The target was the N-terminal Rossmann domain of ketol-acid reductoisomerase (NADP(+)), or KARI, from Caldivirga maquilingensis.

Target sequence: AKIYRETDADLSELKGKVIAVLGYGIQGRSWALNMRDSGLRVIVGVRPGKSRDLAKEEGFETYDVAEATKMADVVAVLLPDMVQPKVWTSEIGPNLKPGALVIFAHGFNIRYNLIKPPSNIDVTLVAPKAPGKAVRDEYLRGWGVPALVAVHQDYTGKALRRALAVAKANGFTRVGVIET

Starting minibinder: SDDDEYDRANLLEPEEQVIYLERFRRGLRILERYLKEHDGEFVEDVREFIRYLKRFYRRYGARDLRYFVDFFKEFIKVLRENQ

Predicted complex (target, then binder):
């Protein structure tokens, strides 16, 4: 067992990749802002409404969930847990590129089999252990919040390495990330 | 928003805050004792985690201590597994 820190993760794993943040509530906004500030290419997948308007105002390219998923090498599913299964079935699952990395921030839907991913992708949990607003606020202060990481499915052989890069891009490795 | 509801659901009620604060203080004592008894690869990790815990508590208070229980438990598990 190990505590992953800054030197254990490498942002170059995400160089040249498109990262889609699906959902732009408190958690989605925090991750999108953090990862963009870390130098990564971030797009936002969210349906028309206040969340999309805010994402546009904050400078993100925005798309419907299905289209953002089609474009992305990394998909952070940051929609509310309650709506994730329906949106997964209709918009995310069918549109994932082979070899994409899918990241959940909470384990509920995977743990209880409410989402069943296709076999040709990486599926990981990156779960910050702090309020969603703190994820952004601590990043801005030059630090971060700690996180748990888990690999549910490793199609590419790089699932953990890629998930840790996303954790680093959010500042979680500034405090510590533990694999469970 | 849905994220607000999740964060509110994780806030501790006053009675819970007493219990979690005791756990938090005990956890800090465990980590501080680790620093006195060890000089291995996890010493810097333990120092940084203690610094984080104190700063977080100062900034967010006892209401948000539920967020650290899972991470703290996993942290202690790592320390025990590498004794």
């Amino acid at each position: 067992a190990k505590i992953y820190r800054e030197t254990d993760a490498d942002l170059s794993e995400l160089k040249g990749k498109v990262i889609a943040v699906l959902g732009y509530g408190i958690q989605g906004r925090s991750w999108a802002l953090n990862m963009r500030d870390s130098g990564l290419r971030v797009i936002v997948g969210v349906r028309p409404g206040k969340s999309r308007d805010l994402a546009k105002e904050e400078g993100f390219e925005t798309y419907d969930v299905a289209e953002a998923t089609k474009m992305a090498d990394v998909v952070a599913v940051l929609l509310p847990d309650m709506v994730q299964p329906k949106v997964w079935t209709s918009e995310i699952g069918p549109n994932l590129k082979p070899g994409a990395l899918v990241i959940f921030a909470h384990g509920f839907n995977i743990r209880y089999n409410l989402i069943k991913p296709p076999s040709n992708i990486d599926v990981t949990l990156v779960a910050p252990k702090a309020p969603g607003k703190a994820v952004r606020d601590e990043y801005l202060r030059g630090w971060g919040v700690p996180a748990l990481v888990a690999v549910h499915q490793d199609y590419t052989g790089k699932a953990l390495r890629r998930a840790l890069a996303v954790a680093k891009a959010n500042g979680f490795t500034r405090v510590g990330v533990i694999e469970t | 928003s849905d994220d607000d509801e999740y964060d509110r659901a994780n806030l501790l009620e006053p009675e819970e805050q007493v219990i979690y604060l005791e756990r938090f203080r005990r956890g800090l004592r465990i980590l501080e004792r680790y620093l006195k008894e060890h000089d291995g690869e996890f010493v810097e990790d333990v120092r940084e985690f203690i610094r984080y815990l104190k700063r977080f508590y100062r900034r967010y208070g006892a209401r948000d201590l539920r967020y650290f229980v899972d991470f703290f438990k996993e942290f202690i598990k790592v320390l025990r597994e590498n004794q």

All structures and all effects on binding described here were computed rather than measured.

## Trial 1: D2E/V78F

The affinity prediction for D2E/V78F was a steep decline from the starting design, which remained the baseline. On binder helix 4, V78 had nestled against target A1, I3 and I178. Phenylalanine touched K2 and I3 but lost A1 and I178, suggesting a poor fit for the ring. Binder E2 gained hydrogen bonds to target I26 and S51, but its effect could not be separated.

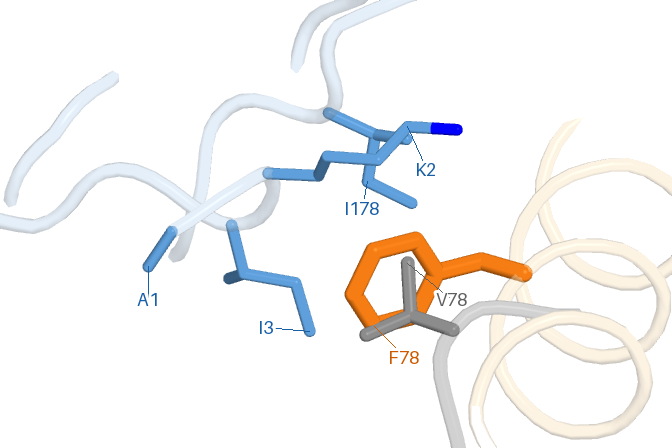
V78F beside target A1, K2, I3 and I178, with the old side chain gray, the new one orange and target residues blue. In every panel, a dashed line is a polar contact in that particular model; only those that persist from model to model count as bonds in the text.

## Trial 2: F49M/D64H

The short version for F49M/D64H: better predicted binding. On binder helix 3, F49 had lacked a steady partner, and methionine only grazed target V175. In a binder loop, H64 lay against target P131 as aspartate had, perhaps suiting that nonpolar ring better without the negative charge. Binder R55 also gained a salt bridge to target E138. Neither edit was tested alone, and both entered the baseline.

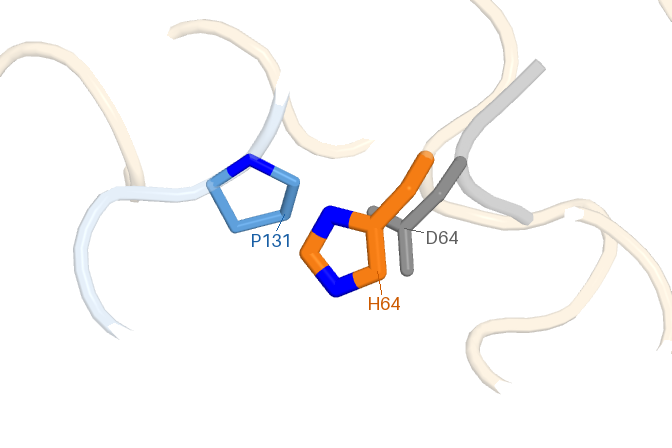
D64H beside target P131.

## Trial 3: D4Q/D45M/R55Y

Carrying D4Q/D45M/R55Y, the binder was predicted to roughly match the baseline, which was kept. Y55 on helix 3 replaced a salt bridge to target E138 with hydrogen bonds to E138 and R141. M45 gave up the salt bridge to target R5, and Q4 lost touch with target I26. Gains and losses may have canceled.

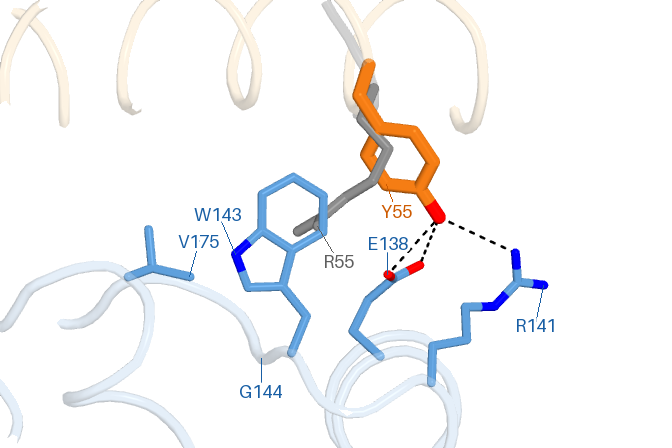
R55Y with target E138, R141 and W143.

## Trial 4: D2E/D70E/F75V

The sequence containing D2E/D70E/F75V was computed to bind about as tightly as the baseline and was set aside. On binder helix 4, E70 preserved the salt bridge to target K129, suggesting that either acid could serve. The smaller V75 lost target I3, but binder M49 reached that residue and binder E2 met target P80, possibly compensating.

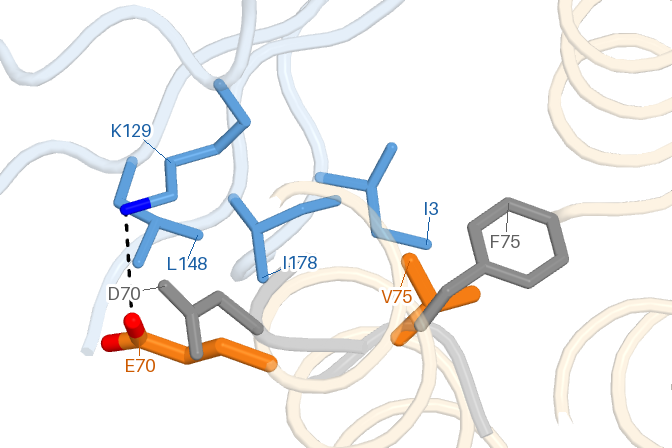
D70E and F75V with target I3, K129, L148 and I178.

## Trial 5: Y60K/F71Y

When Y60K/F71Y was modeled, the complex was destabilized, so the baseline stood. Binder Y60 had rested on target A134 and hydrogen-bonded to E138, whereas lysine merely brushed A134. Binder Y71 kept the contacts of phenylalanine and added a hydrogen bond to the target G176 backbone. Losing Y60 was a plausible cause, although placing a hydroxyl in largely nonpolar surroundings may also have been costly.

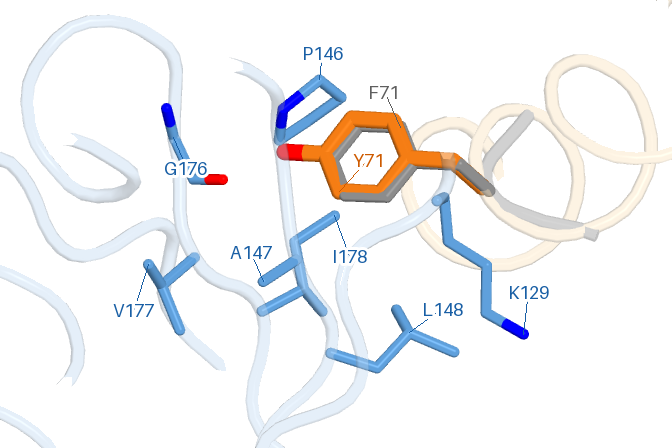
F71Y among target K129, P146, L148, G176 and I178.

## Trial 6: Y60M/D70Y/V78E

Predicted affinity for Y60M/D70Y/V78E fell far below the baseline, and the edits were dropped. The binder could not be placed reliably, leaving only the old contacts as clues. The edits removed the groups that hydrogen-bonded to target E138 and paired with K129, and put a charge where valine had met the nonpolar target residues I3 and I178.

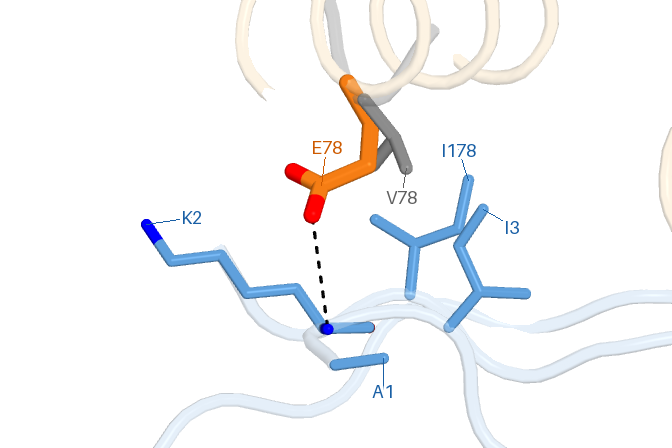
V78E with target A1, K2, I3 and I178.

## Trial 7: F71L/V78E

In short, F71L/V78E was predicted to bind worse and was not kept. Binder F71 had spanned target K129, P146, A147, L148 and I178, but leucine reached only K129 and P146. Binder E78 retained only target I3. Both edits thinned the hydrophobic packing of helix 4, which probably explained the decline.

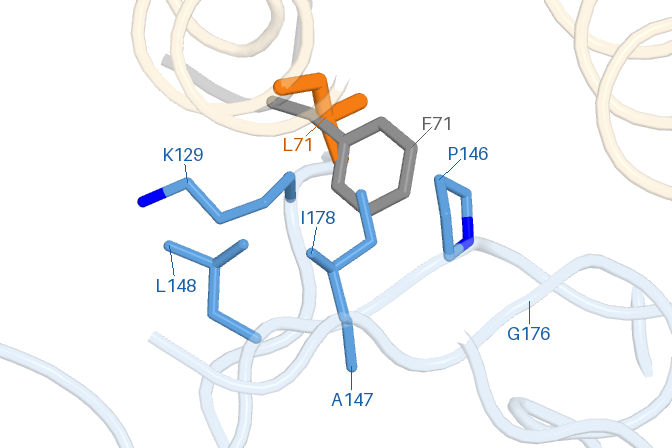
F71L among target K129, P146, A147, L148 and I178.

## Trial 8: Y6E/H64W

With Y6E/H64W, the modeled interaction was about as strong as that of the baseline, which stayed. E6 on binder helix 1 still touched target H106 and added a hydrogen bond to it. Binder W64 lay on target P131 just as histidine had, so the larger ring found no new partner.

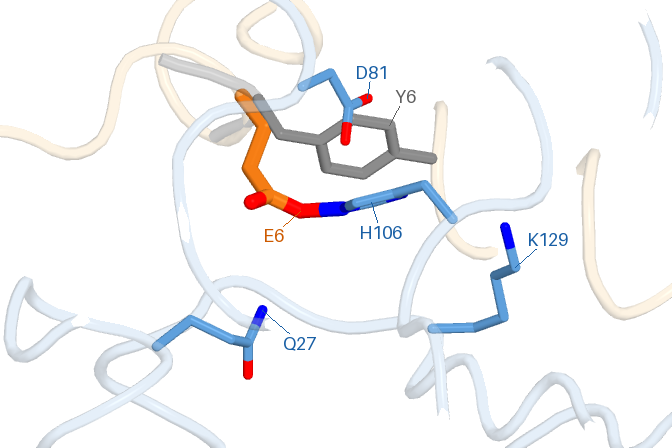
Y6E with target Q27, D81, H106 and K129.

## Trial 9: E48R

The sequence containing E48R was predicted to bind more tightly and became the baseline. On binder helix 3, glutamate had only skimmed target R5. Arginine reached target V175, lying against it and hydrogen-bonding to its backbone. The longer side chain, able to donate hydrogen bonds, apparently gained enough to outweigh the nearby positive charge of R5.

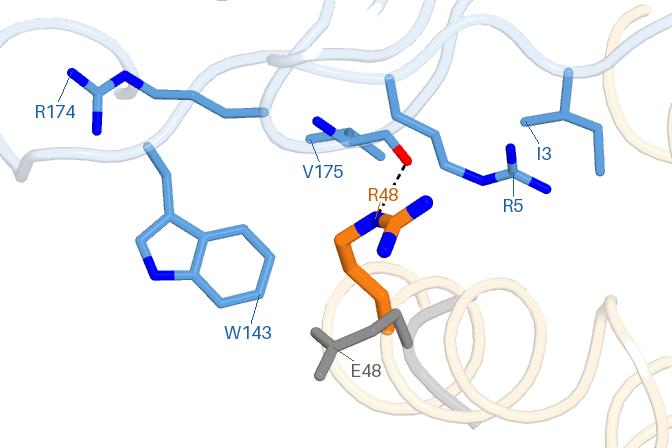
E48R with target R5, W143, R174 and V175.

## Trial 10: Y6E/R51E/Y67W

When Y6E/R51E/Y67W was modeled, the stability of the complex hardly changed, and the baseline was retained. Binder W67 on helix 4 covered target K129, A130 and P131, as tyrosine had. Binder E6 again hydrogen-bonded to target H106, and E51 settled against target W143, with no evident net benefit.

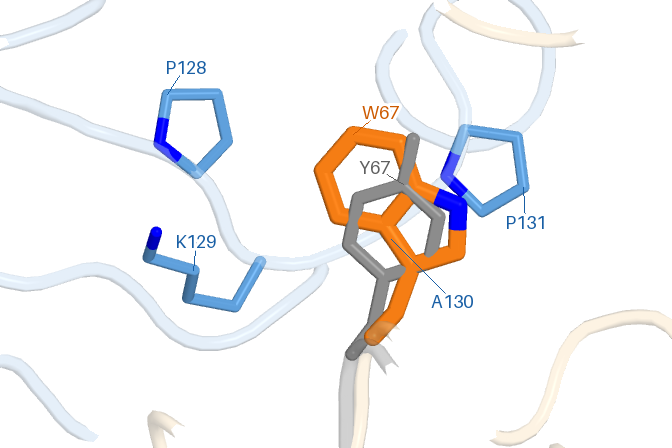
Y67W over target P128, K129, A130 and P131.

## Trial 11: D4L/R59D

The affinity prediction for D4L/R59D was a decline, so neither edit was kept. On binder helix 3, R59 had paired with target E138 while sitting near R141. Aspartate reversed this, pairing with R141 while facing the like charge of E138. Binder L4 still touched target I26, but binder D7 and R48 lost their hydrogen bonds to the target backbone, so the cost may have been partly indirect.

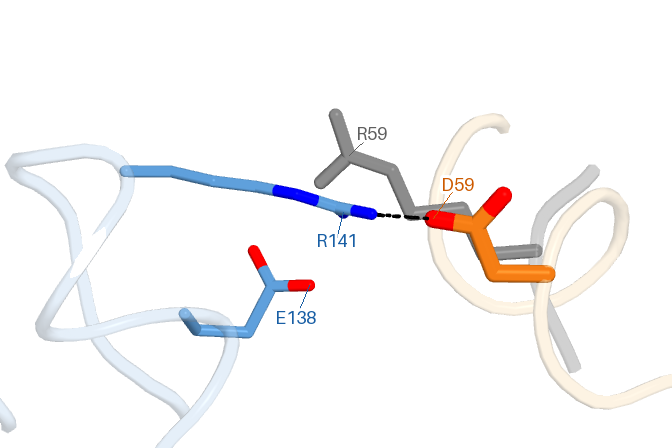
R59D beside target E138 and R141.

## Trial 12: F75I

The short version for F75I: worse predicted binding, and no change of baseline. Binder F75 had bridged target I3 and I178, while isoleucine reached only I178. The reach of the ring seemed to matter, although valine had been tolerated in trial 4, where the accompanying changes may have covered the loss.

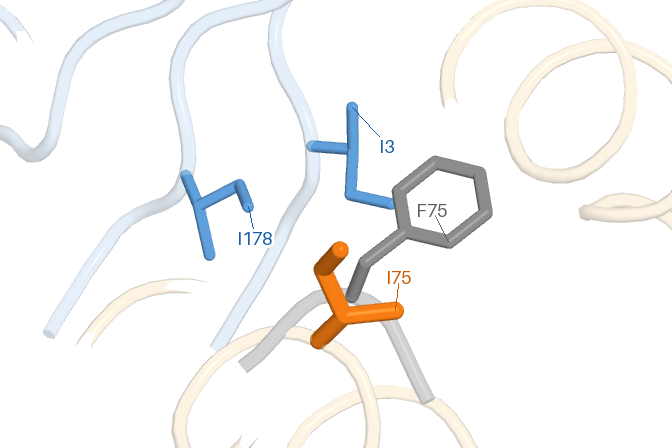
F75I with target I3 and I178.

## Trial 13: Y67I

Carrying Y67I, the binder formed a predicted interaction on a par with the baseline, and the edit was not adopted. Isoleucine kept the contacts with target K129, A130 and P131. Together with the tryptophan of trial 10, this suggested that the target loop accepted various bulky side chains, aromatic or not.

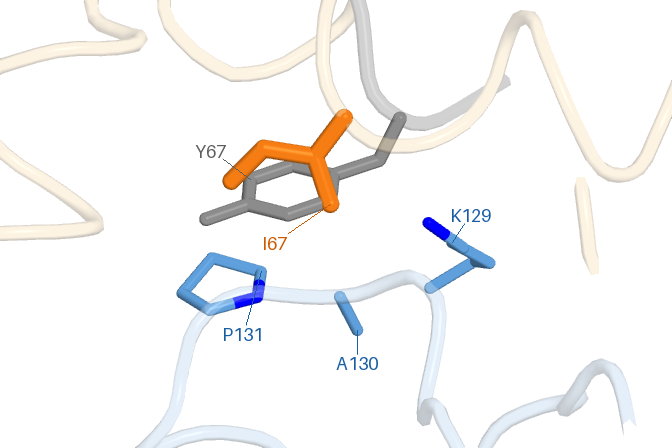
Y67I over target K129, A130 and P131.

## Trial 14: D45F

The D45F sequence was computed to bind more loosely and was discarded. Phenylalanine on binder helix 3 touched target I3, R5 and G176 but could not form the salt bridge to R5. Nearby, binder R48 lost its hold on target V175. Since trial 3 had given up the same salt bridge without net harm, disturbance of R48 by the ring was a plausible contributor.

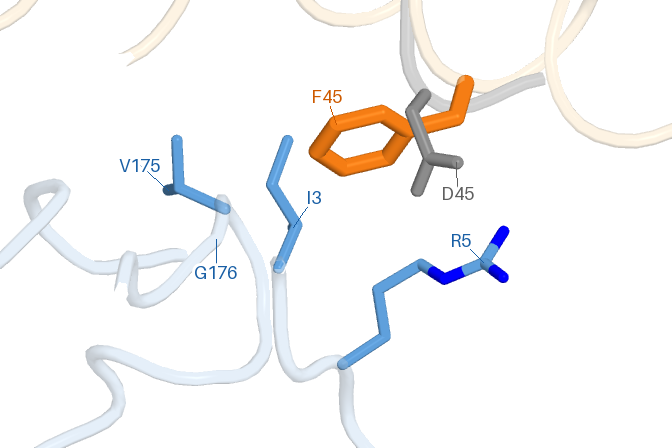
D45F with target I3, R5, V175 and G176.

## Trial 15: S1D

Modeling S1D left the complex about as stable as before, and the baseline stayed. Serine and aspartate alike only grazed target G25 and I26, so the binder's first residue probably contributed little.

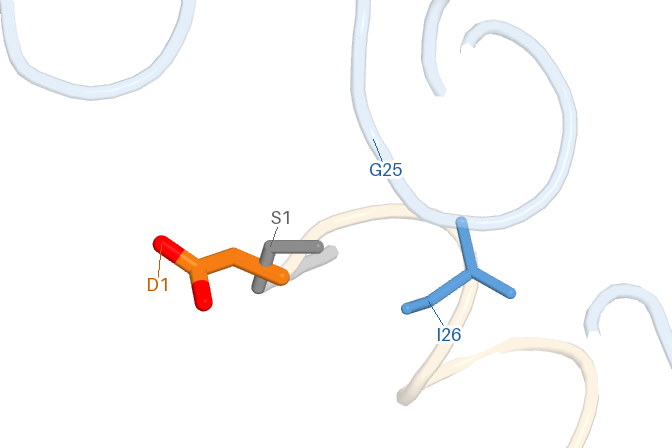
S1D near target G25 and I26.

## Trial 16: I19E

Predicted affinity for I19E showed no real departure from the baseline, which was kept. Neither side chain at this site on binder helix 2 made steady contact with the target, consistent with the neutral result.

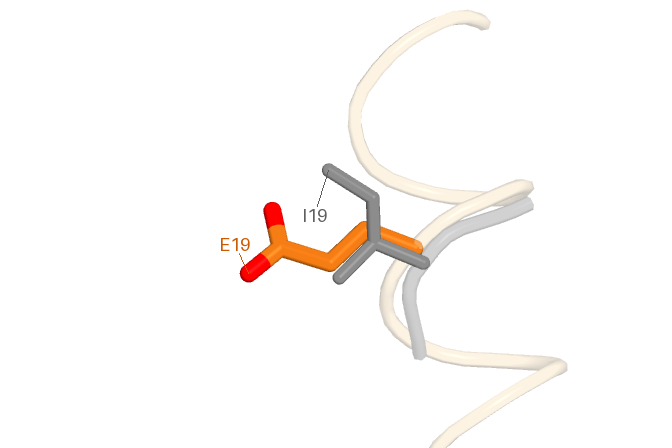
I19E, with no target residue close enough to be drawn.

## Trial 17: F42Y/F75V/V78L

In brief, F42Y/F75V/V78L was expected to bind worse and was rejected. All three binder positions had touched target I3. Y42 still did, but V75 lost I3, and L78 lost target I178. Neither helix 4 position now bridged the two isoleucines, which may have loosened the packing there.

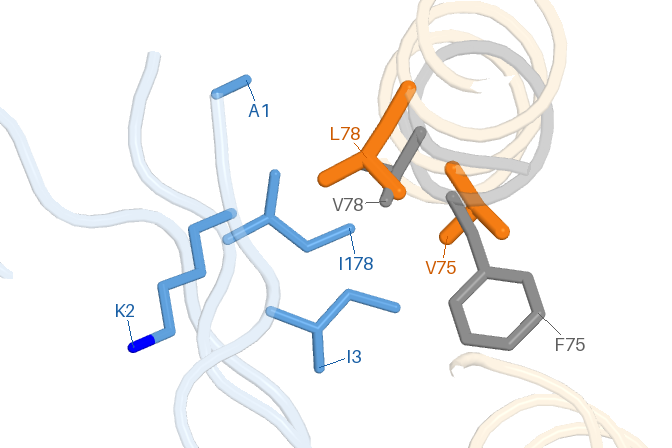
V78L and F75V with target A1, K2, I3 and I178.

## Trial 18: D3L/E22R/K36R

Carrying D3L/E22R/K36R, the binder formed a stronger predicted interaction and became the baseline. In the binder's N-terminal loop, D3 had hydrogen-bonded to the backbone of target I26 and Q27, whereas leucine scarcely reached I26. Positions 22 and 36 on helix 2 had no steady target partner before or after. Binder D2 gained contact with target K133, but the contacts did not explain the improvement.

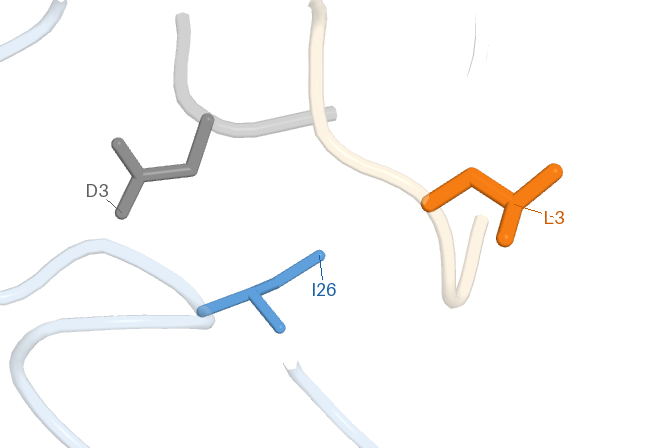
D3L near target I26, with the old binder laid onto the new pose.

## Trial 19: D2E/Y52F/H64G

When D2E/Y52F/H64G was modeled, the complex was slightly destabilized, and the baseline held. F52 on binder helix 3 kept target V145, P146 and V175 but lost W143. Binder G64 had no side chain to lay on target P131, while E2 still met target K133. Either loss could have contributed to the small decline.

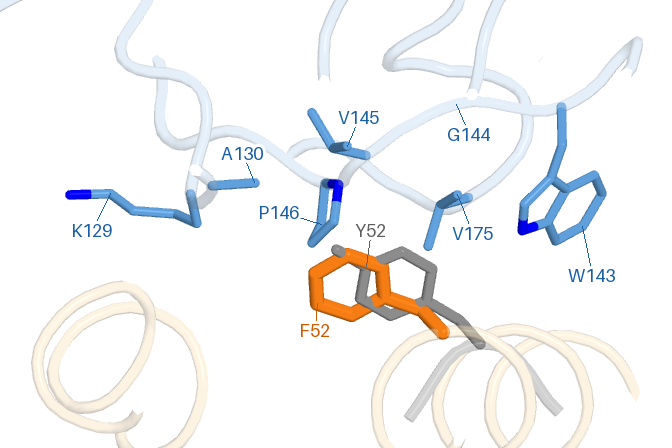
Y52F among target W143, V145, P146 and V175.

## The best design and what the target wants

The best design came from trial 18. It carried D3L/E22R/K36R/E48R/F49M/D64H and was predicted to bind far better than the start, with a confidently modeled interface.

Final sequence: SDLDEYDRANLLEPEEQVIYLRRFRRGLRILERYLREHDGEFVEDVRRMIRYLKRFYRRYGARHLRYFVDFFKEFIKVLRENQ

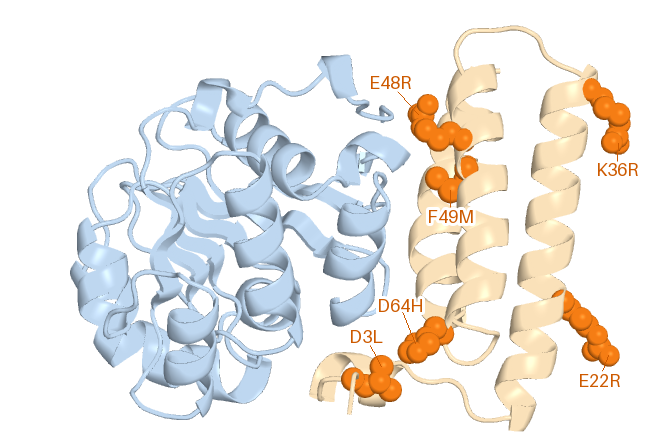
The final complex, with the target pale blue, the binder pale orange and side chains that differ from the start as orange spheres.

Binder helices 3 and 4 carried most of the interface. On helix 4, the predictions favored phenylalanine at 71 against target P146, L148 and I178, with phenylalanine at 75 and a compact valine at 78 bridging target I3 and I178. Either acid at binder position 70 paired with target K129, and position 67 accepted several bulky side chains.

On helix 3, the clearest single gain came from arginine at 48, reaching the target V175 backbone. The favored designs also kept binder D45 beside target R5, binder Y52 against target W143 and P146, and binder R59 and Y60 at target E138. Binder M49 and H64 were favored as a pair, and L3, R22 and R36 as a group.

The predictions argued against isoleucine at binder position 75 and phenylalanine at 45. With less certainty, because the edits came in combinations, they also disfavored charge or extra bulk at 78, replacing F71 or Y60, and reversing the charge at 59.